Antibody variants against a Bacillales DUF1798 domain-containing protein

Target sequence: MQLIDKTYQLIEECDACLHRFQEMRRLDKEPDFFQEVKPHVDEVHTRIHEWQQQSTNWIKSTYPKNLYVQQIDHAADAMEQFVVQSFFKGTSKKRFIQSIQSAQYTLKLLATKIEEGEDGA

Starting antibody Fv: VH: QVQLVQSGAEVKKPGSSVKVSCKASGGTSDDAFIHWVRQAPGQGLEYLGYIIPEFDNTNYNEKFKGRVTITADKSTSTAYMELSSLRSEDTAVYYCARVSYYSSIDYGFYWGQGTMVTVSS VL: DVVMTQSPLSLPVTLGQPASISCRSSQSLVSSTGYTYLYWFQQRPGQSPRRLIYKASNRASGVPDRFSGSGSGTDFTLKISRVEAEDVGVYYCMQNIQGPLTFGQGTKLEIK

A model of the two together, with the target as the first chain:
Amino acid sequence: MQLIDKTYQLIEECDACLHRFQEMRRLDKEPDFFQEVKPHVDEVHTRIHEWQQQSTNWIKSTYPKNLYVQQIDHAADAMEQFVVQSFFKGTSKKRFIQSIQSAQYTLKLLATKIEEGEDGA
Amino acid sequence: QVQLVQSGAEVKKPGSSVKVSCKASGGTSDDAFIHWVRQAPGQGLEYLGYIIPEFDNTNYNEKFKGRVTITADKSTSTAYMELSSLRSEDTAVYYCARVSYYSSIDYGFYWGQGTMVTVSS
Amino acid sequence: DVVMTQSPLSLPVTLGQPASISCRSSQSLVSSTGYTYLYWFQQRPGQSPRRLIYKASNRASGVPDRFSGSGSGTDFTLKISRVEAEDVGVYYCMQNIQGPLTFGQGTKLEIK
């Protein structure tokens, strides 16, 4: 799977995290950690780590303007945390939403930089 | 490195309750499970339940439901396990154990030193 | 609940010889993502348990390479290629695929 496809998949997961959080609060729902949380989190964490590695390699080989490995690392760390937090209605709403928005900005910036490179060829 | 320090040994009468503490230090108590496991003298390991302190999310082994209560105080990084209506069969070493849930690749499993609870008339 | 069954329950071994411990689960420990949620713990006399093996075959940090885990699905094995005096203790398998967490009965390893 190409880096651009992985990046769009994580953008979709960010949206899914926001929706899931809102649904948990709306329904006053408590998840079963082993049946609901753990399987999804384990899958998404794998996707984040693969994306992080490929993004880092891509940045080091292409040198895009205004996109740095530290932003990738920060987004990866944020996503690892908020994918878990999205299942729990007790998560701080303001900090959670800000964390998602920050990660989405980085993901969309990376997608833009990849697509600019393709167009400039 | 995470250290788990449990409260001292206790001698209790049948019908009473015991509350064992488990203090985490040098680590990340907010991003982990705290599991409770007991071991009767000369016997194997028996699971009581867990708490995820960040979310105040608990789950209990059905065998102990109604007698066990697991809580946490995030300000002191301390988890508690309370067992009520004690019987002589509850004589055991009670362990807490910490497992991180932010990494699906290597789940550390760090055990406290254990707390001997003796129930005798 | 997932039932974990160990054999043997008592394992006397001559120093320097291999040892093998079997663990069987009542259902598959493999998740839809392909992870195997099987752990091995060692409990030395008078000590708390410590993790030896996670995900069926991965050695925990600081565990000697004479320890190895294998198996998939419902059948798992812990092997010690050359038993040393420090290996005396009780060995437990545990599943972490679903709650409640469940352990095998334990295998007591002793030096003959």
């Amino acid at each position: 799977m190409q880096l651009i496809d992985k990046t769009y998949q994580l953008i979709e997961e960010c949206d899914a995290c926001l929706h899931r959080f809102q649904e948990m609060r709306r329904l006053d729902k408590e998840p079963d950690f082993f049946q609901e949380v753990k399987p999804h989190v384990d899958e998404v964490h794998t996707r984040i780590h693969e994306w992080q590695q490929q993004s880092t390699n891509w940045i080091k080989s292409t040198y895009p303007k205004n996109l740095y490995v530290q932003q990738i690392d920060h987004a990866a760390d944020a996503m690892e945390q908020f994918v878990v937090q999205s299942f729990f209605k007790g998560t701080s709403k303001k900090r959670f939403i800000q964390s998602i928005q920050s990660a989405q900005y980085t993901l969309k910036l990376l997608a833009t930089k990849i697509e600019e490179g393709e167009d400039g060829a | 490195q995470v250290q788990l320090v449990q409260s001292g040994a206790e001698v209790k009468k049948p019908g009473s309750s015991v509350k064992v503490s488990c203090k985490a230090s040098g680590g990340t108590s907010d991003d982990a499970f705290i599991h409770w496991v007991r071991q009767a003298p000369g016997q194997g390991l028996e699971y009581l339940g867990y708490i995820i302190p960040e979310f105040d999310n608990t789950n209990y082994n059905e065998k102990f439901k109604g007698r066990v209560t697991i809580t946490a105080d995030k300000s002191t990084s301390t988890a508690y396990m309370e067992l009520s209506s004690l019987r002589s069969e509850d004589t055991a070493v009670y362990y807490c154990a910490r497992v991180s849930y932010y990494s699906s690749i290597d789940y550390g499993f760090y055990w406290g030193q254990g707390t001997m609870v003796t129930v005798s008339s | 609940d997932v039932v974990m069954t160990q054999s043997p329950l008592s394992l006397p071994v001559t120093l320097g010889q291999p040892a093998s411990i079997s663990c069987r689960s009542s259902q598959s420990l493999v998740s839809s993502t392909g992870y195997t949620y099987l752990y091995w713990f060692q409990q030395r006399p008078g000590q708390s348990p410590r993790r030896l093996i996670y995900k069926a075959s991965n050695r925990a940090s600081g565990v000697p390479d004479r320890f190895s885990g294998s198996g998939s699905g419902t059948d798992f094995t812990l092997k010690i290629s050359r038993v040393e005096a420090e290996d005396v203790g009780v060995y437990y398998c545990m599943q972490n695929i679903q709650g409640p967490l469940t352990f095998g009965q334990g295998t007591k390893l002793e030096i003959k």

The site on this DUF1798 protein was mostly helical. Target F33, F34, V84 and F88 offered hydrophobic surface, chiefly to the heavy chain (HC), while a more polar stretch including K38, D42 and E43 faced the light chain (LC). Antibody residues below are marked HC or LC, unmarked residues belong to the target, and numbering is sequential along each chain. All structures and outcomes were computed, not measured. Each variant was compared with the template, the best design up to that point.

1. The first variant paired HC Y101I with LC G99A. The tyrosine had rested on V84, and the glycine had grazed F34. The swaps were expected to help, and both entered the template. The isoleucine reached F33 as well as V84, while the alanine and HC F33 both met F34. Fuller coverage of the target's two phenylalanines probably explained the gain.

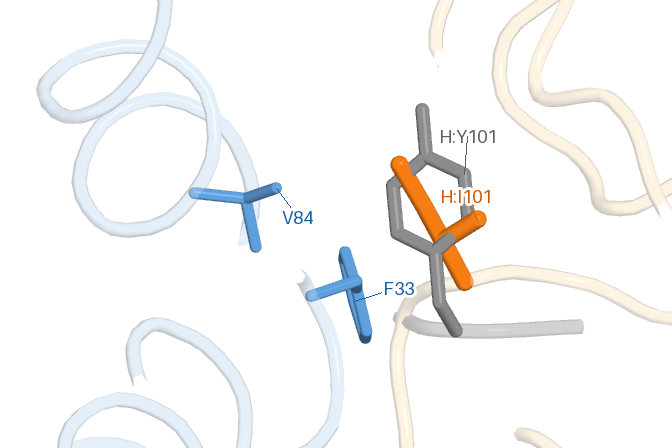
HC Y101I beside target F33 and V84, with the old side chain gray, the new one orange and target residues blue. These views use one predicted model apiece and draw its polar contacts as dashes; the description keeps to bonds found in a majority of the models.

2. HC F33L replaced a ring lying against F33 and F34, and LC Y35F altered one that only brushed D42 and T46. Expected to help, this pair became the new template. The leucine kept both contacts, and LC F35 settled against D42 and E43. HC H35 gained contact with F34 as LC A99 drew away, LC S31 met P39, and LC T33 hydrogen-bonded to the P39 backbone. The trimmed side chains may have let their neighbors sit closer.

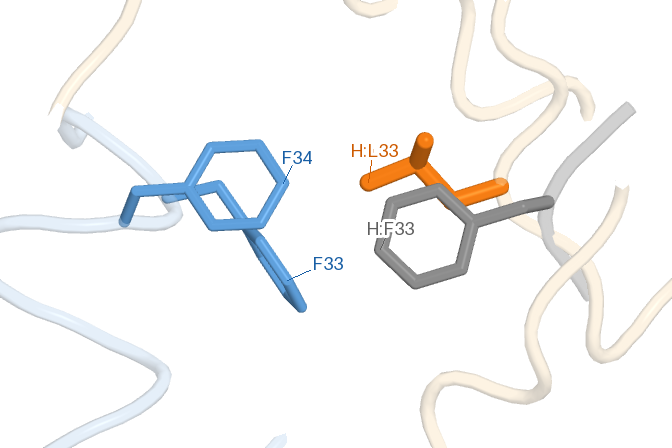
HC F33L with target F33 and F34.

3. HC T28S changed a residue without steady target contact, HC Y102T one covering Q81, V84 and Q85, and LC N96E one touching F34. Little change was expected, so the template stood. HC T102 lost Q85, but LC E96 added K38 and HC S104 hydrogen-bonded to E80, perhaps in compensation.

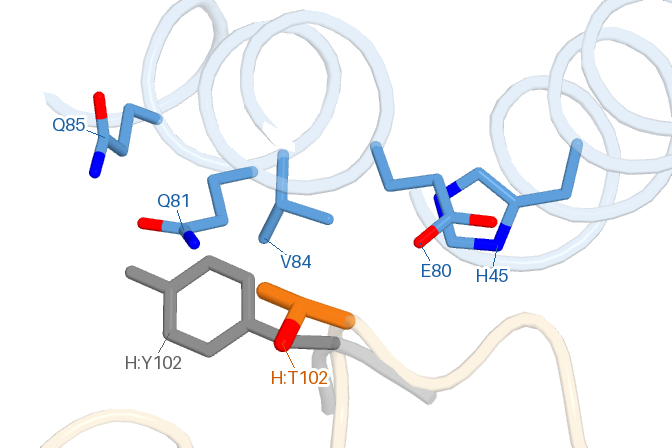
HC Y102T with target Q81, V84 and Q85.

4. HC H35W, HC Y102Q and HC Y107N replaced, respectively, a contact with F34, the ring across Q81, V84 and Q85, and a hydrogen bond to D42. This combination was expected to hurt badly and was dropped. Neither the tryptophan nor the asparagine held a steady contact, and the glutamine kept only Q81. Losses in three places probably outweighed a new hydrogen bond from HC Y50 to the F33 backbone.

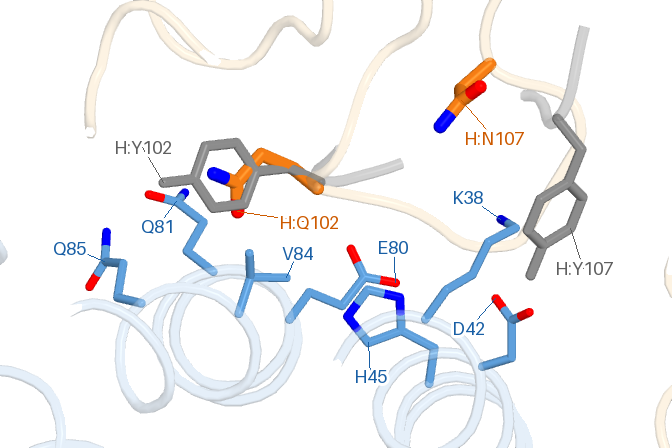
HC Y102Q and HC Y107N with target D42, Q81, V84 and Q85.

5. HC I52T and HC F55Y altered residues that shared F88, the first also touching F33 and the second Q85. The swaps were expected to hurt and were set aside. Although the tyrosine added V84, the threonine lost F88. Added hydroxyls may have suited this hydrophobic patch poorly.

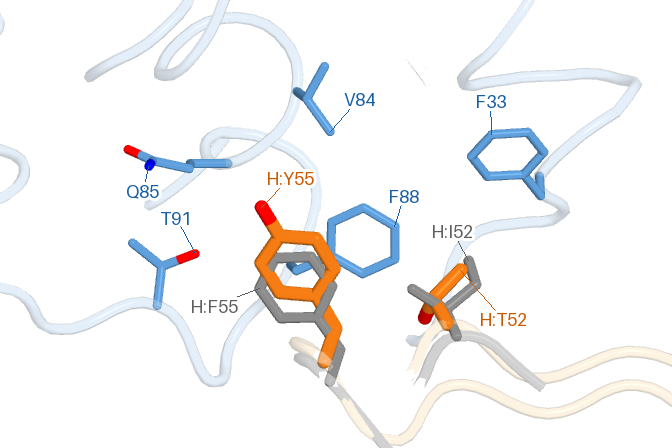
HC I52T and HC F55Y with target F33, V84, Q85 and F88.

6. HC F55P, HC S104F and LC Y37V came together. The phenylalanine had touched Q85 and F88, the serine H45, and the tyrosine K38, P39 and its hydrogen-bond partner D42. The changes were expected to hurt severely, and none was kept. The complex could not be modelled with confidence, so no contacts could explain the result.

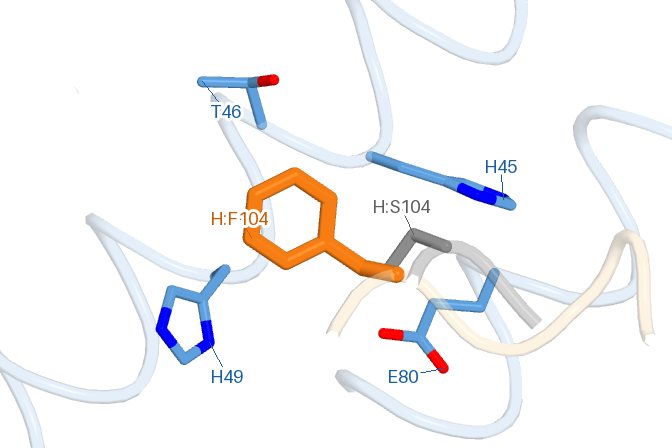
HC S104F with target H45, T46, H49 and E80.

7. HC L33M changed a contact with F33 and F34, LC S31Q a contact with P39, and HC I105L a residue with no steady partner. The expected effect was negligible, leaving the template in place. Methionine and glutamine kept the old contacts, suggesting room for longer side chains, though LC T33 lost its backbone hydrogen bond.

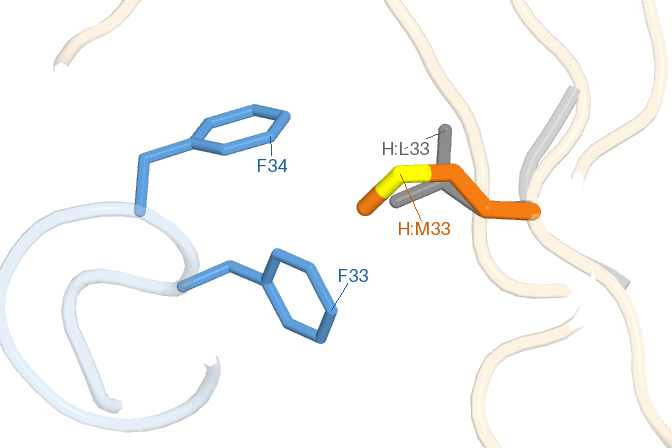
HC L33M with target F33 and F34.

8. LC Y37G removed the ring spanning K38, P39 and D42, while LC N96R replaced a neighbor of F34. Expected to hurt, the pair was discarded. The glycine made no steady contact, LC K55 lost its salt bridge to D42, and LC F35 left E43. The arginine kept F34 but approached K38, probably adding charge repulsion to the lost packing.

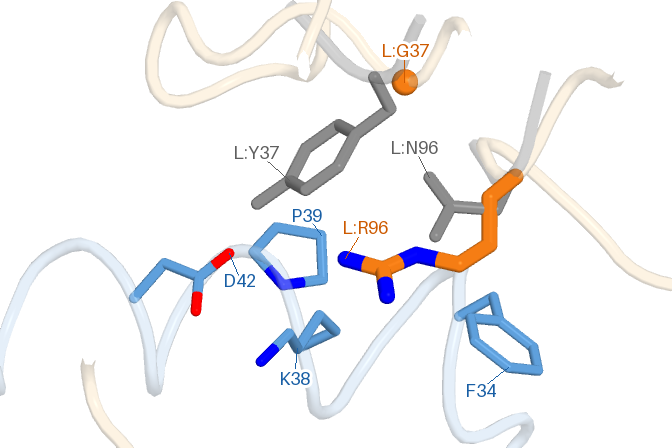
LC Y37G and LC N96R with target F34, K38, P39 and D42.

9. LC S31D and LC Q98S changed the serine against P39 and the glutamine hydrogen-bonded to Q35. These swaps were expected to hurt greatly, and the template stayed. Both new residues merely skimmed the target, and the LC T33 hydrogen bond and LC K55 salt bridge disappeared. An aspartate may have been unwelcome near the acidic stretch bearing D42 and E43.

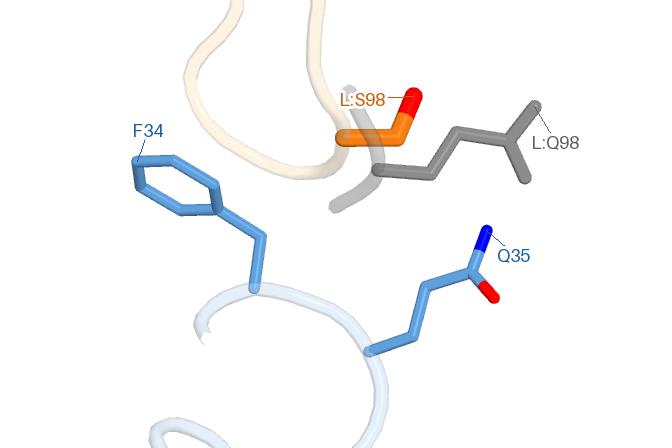
LC Q98S with target F34 and Q35.

10. HC I101T altered the contact with F33 and V84, and LC T33S the residue touching E43 and bonded to the P39 backbone. No real difference was expected, and neither was adopted. The threonine disengaged, and the serine kept only its packing against P39. Neighbors may have filled in, since HC F55 reached V84 and HC Y102 reached F33.

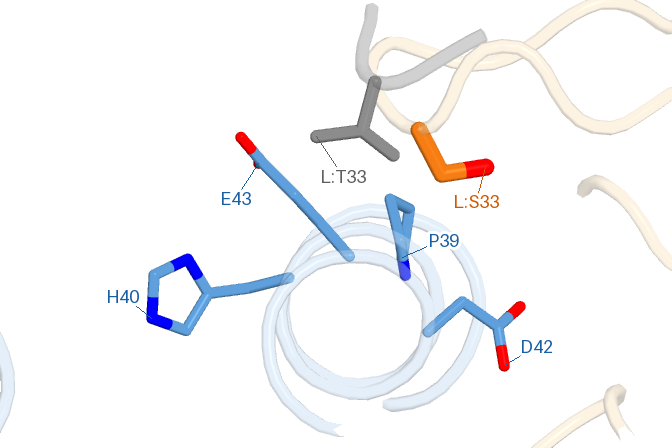
LC T33S with target P39, H40, D42 and E43.

11. LC Q98L replaced the hydrogen-bond partner of Q35, and LC L101V shortened a side chain on F34. The outcome was expected to be neutral, so the template remained. The leucine only grazed Q35 and the valine fell short of F34, but a hydrogen bond from HC Y50 to the F33 backbone possibly offset these losses.

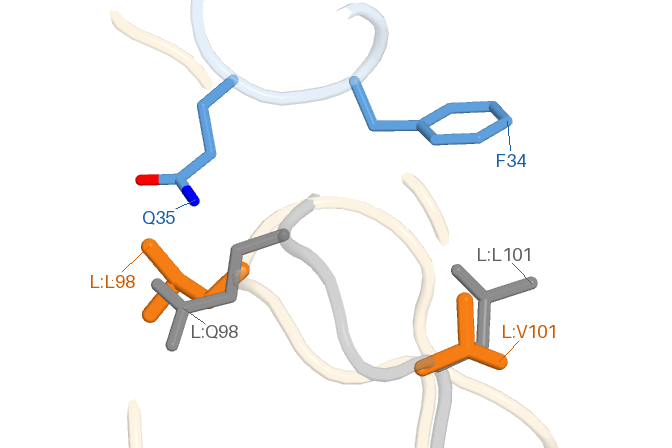
LC Q98L and LC L101V with target F34 and Q35.

12. HC L33E, LC A99E and LC L101V all bordered F34. Both leucines had rested on it, the HC one also on F33, while the alanine had brushed it. The trio was expected to hurt and was left behind. Both new LC residues touched F34, but HC E33 and HC H35 lost it, and HC I101 lost F33. Placing carboxylates against aromatic surface was the likely cost.

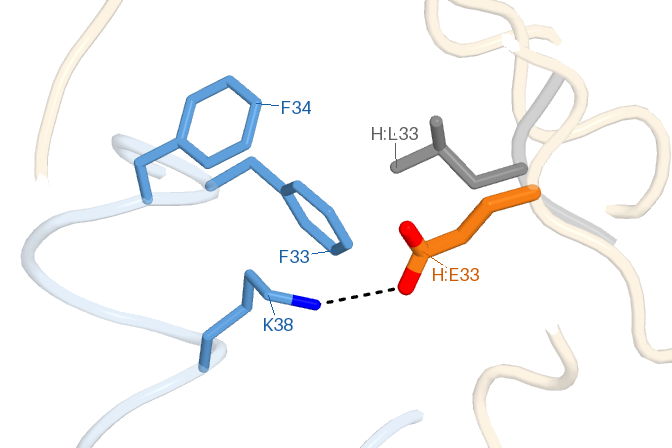
HC L33E with target F33, F34 and K38.

13. HC N57D changed a residue touching F88 and hydrogen-bonded to E30, while HC Y107L and LC Y37N replaced two tyrosines bonded to D42. They were expected neither to help nor to hurt, and were not retained. The aspartate faced the like charge of E30, the leucine disengaged, and the asparagine bonded to K38. The contacts did not explain why this cost so little.

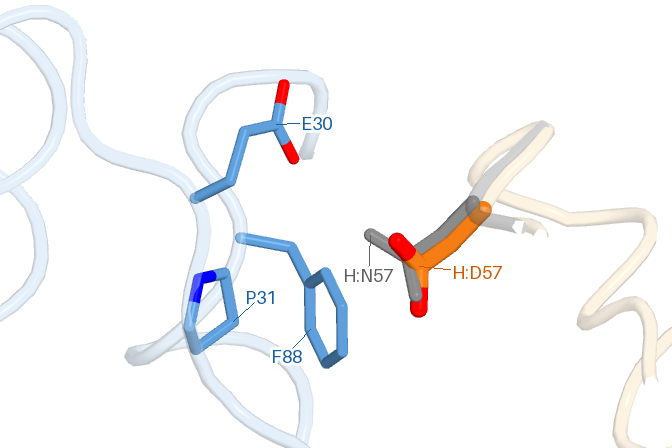
HC N57D with target E30, P31 and F88.

14. HC Y50H and HC Y102Q exchanged one tyrosine on F34 and another across Q81, V84 and Q85. The template was kept, as the pair was expected to hurt. The histidine still met F34, joined by LC A99, but the glutamine again held only Q81. Uncovering V84, which threonine had still reached in variant 3, may have mattered.

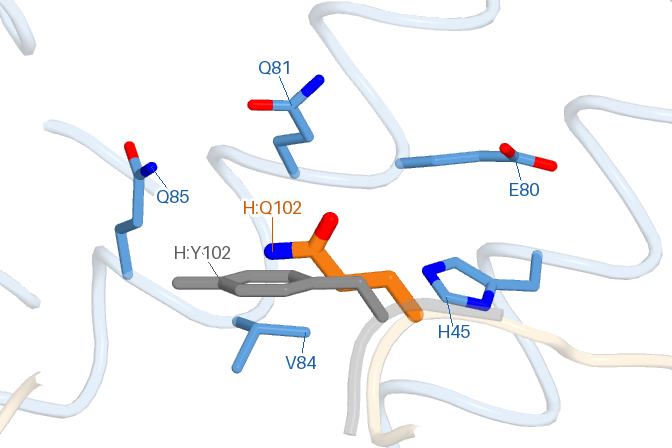
HC Y102Q with target Q81, V84 and Q85.

15. HC I52L, LC F35A and LC Y37N changed the contact with F33 and F88, the ring on D42 and E43, and the ring over K38, P39 and D42. Together they were expected to hurt, and went no further. The leucine kept its partners, but the alanine had none, the asparagine bonded only to K38, and LC S31 and LC T33 left P39. Removing both rings probably unseated this loop.

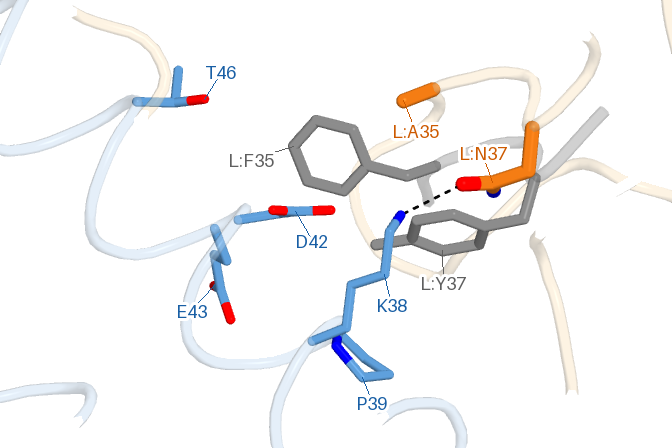
LC F35A and LC Y37N with target K38, P39, D42 and E43.

16. HC N57H, HC T58K and HC Y107E replaced the asparagine at E30 and F88, a threonine without steady contact, and a tyrosine bonded to D42. The swaps were expected to help, and all joined the template. The histidine kept both partners and added P31, while the lysine made no steady contact. The glutamate formed a salt bridge with K38 despite lying near D42. That bridge, the extra packing, or both plausibly supplied the gain.

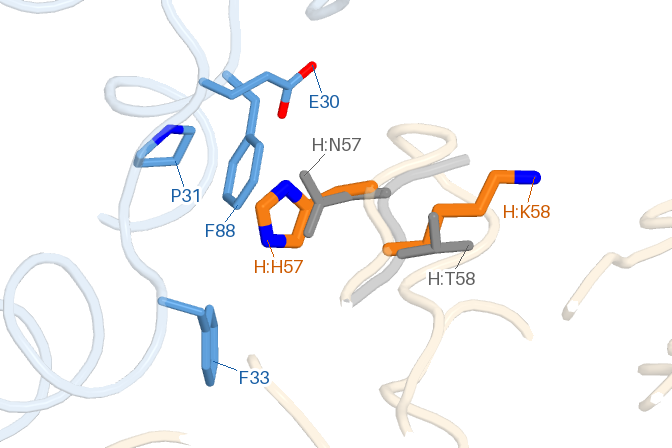
HC N57H and HC T58K with target E30, P31, F33 and F88.

Variant 16 was the best overall, with a confidently modelled interface and a large predicted advantage over the start. It carried HC F33L, HC N57H, HC T58K, HC Y101I, HC Y107E, LC Y35F and LC G99A.

Final antibody Fv: VH: QVQLVQSGAEVKKPGSSVKVSCKASGGTSDDALIHWVRQAPGQGLEYLGYIIPEFDHKNYNEKFKGRVTITADKSTSTAYMELSSLRSEDTAVYYCARVSIYSSIDEGFYWGQGTMVTVSS VL: DVVMTQSPLSLPVTLGQPASISCRSSQSLVSSTGFTYLYWFQQRPGQSPRRLIYKASNRASGVPDRFSGSGSGTDFTLKISRVEAEDVGVYYCMQNIQAPLTFGQGTKLEIK

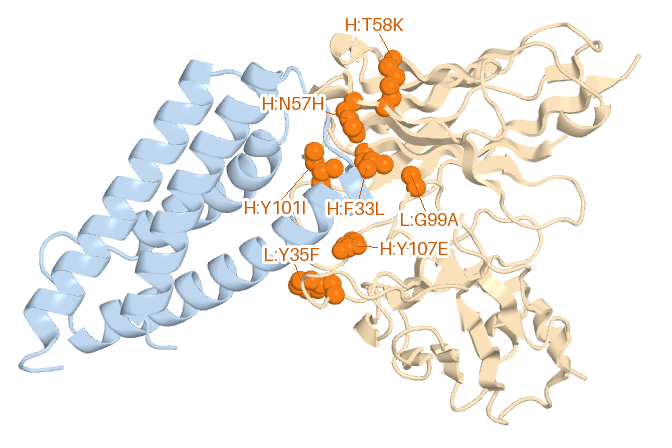
The final complex, with the target pale blue, the antibody pale orange and side chains that differ from the start as orange spheres.

The predictions favored hydrophobic cover for target F33, F34, V84 and F88: aliphatic side chains at HC 33, HC 52 and HC 101, and aromatic rings at HC 50, HC 55 and HC 102. Along the polar stretch they favored rings at LC 35 and LC 37, though the latter could give way to asparagine in one combination, and uncharged residues at LC 31 and LC 33 beside P39. The preferred polar pairings were HC H57 with E30, HC E107 with K38, and LC K55 with D42. The predictions disfavored variants that put acids at HC 33 and LC 99 or at LC 31, arginine at LC 96, threonine at HC 52 or glutamine at HC 102, or that removed both LC rings. Because every swap was made alongside others, these preferences applied most securely to the combinations tried.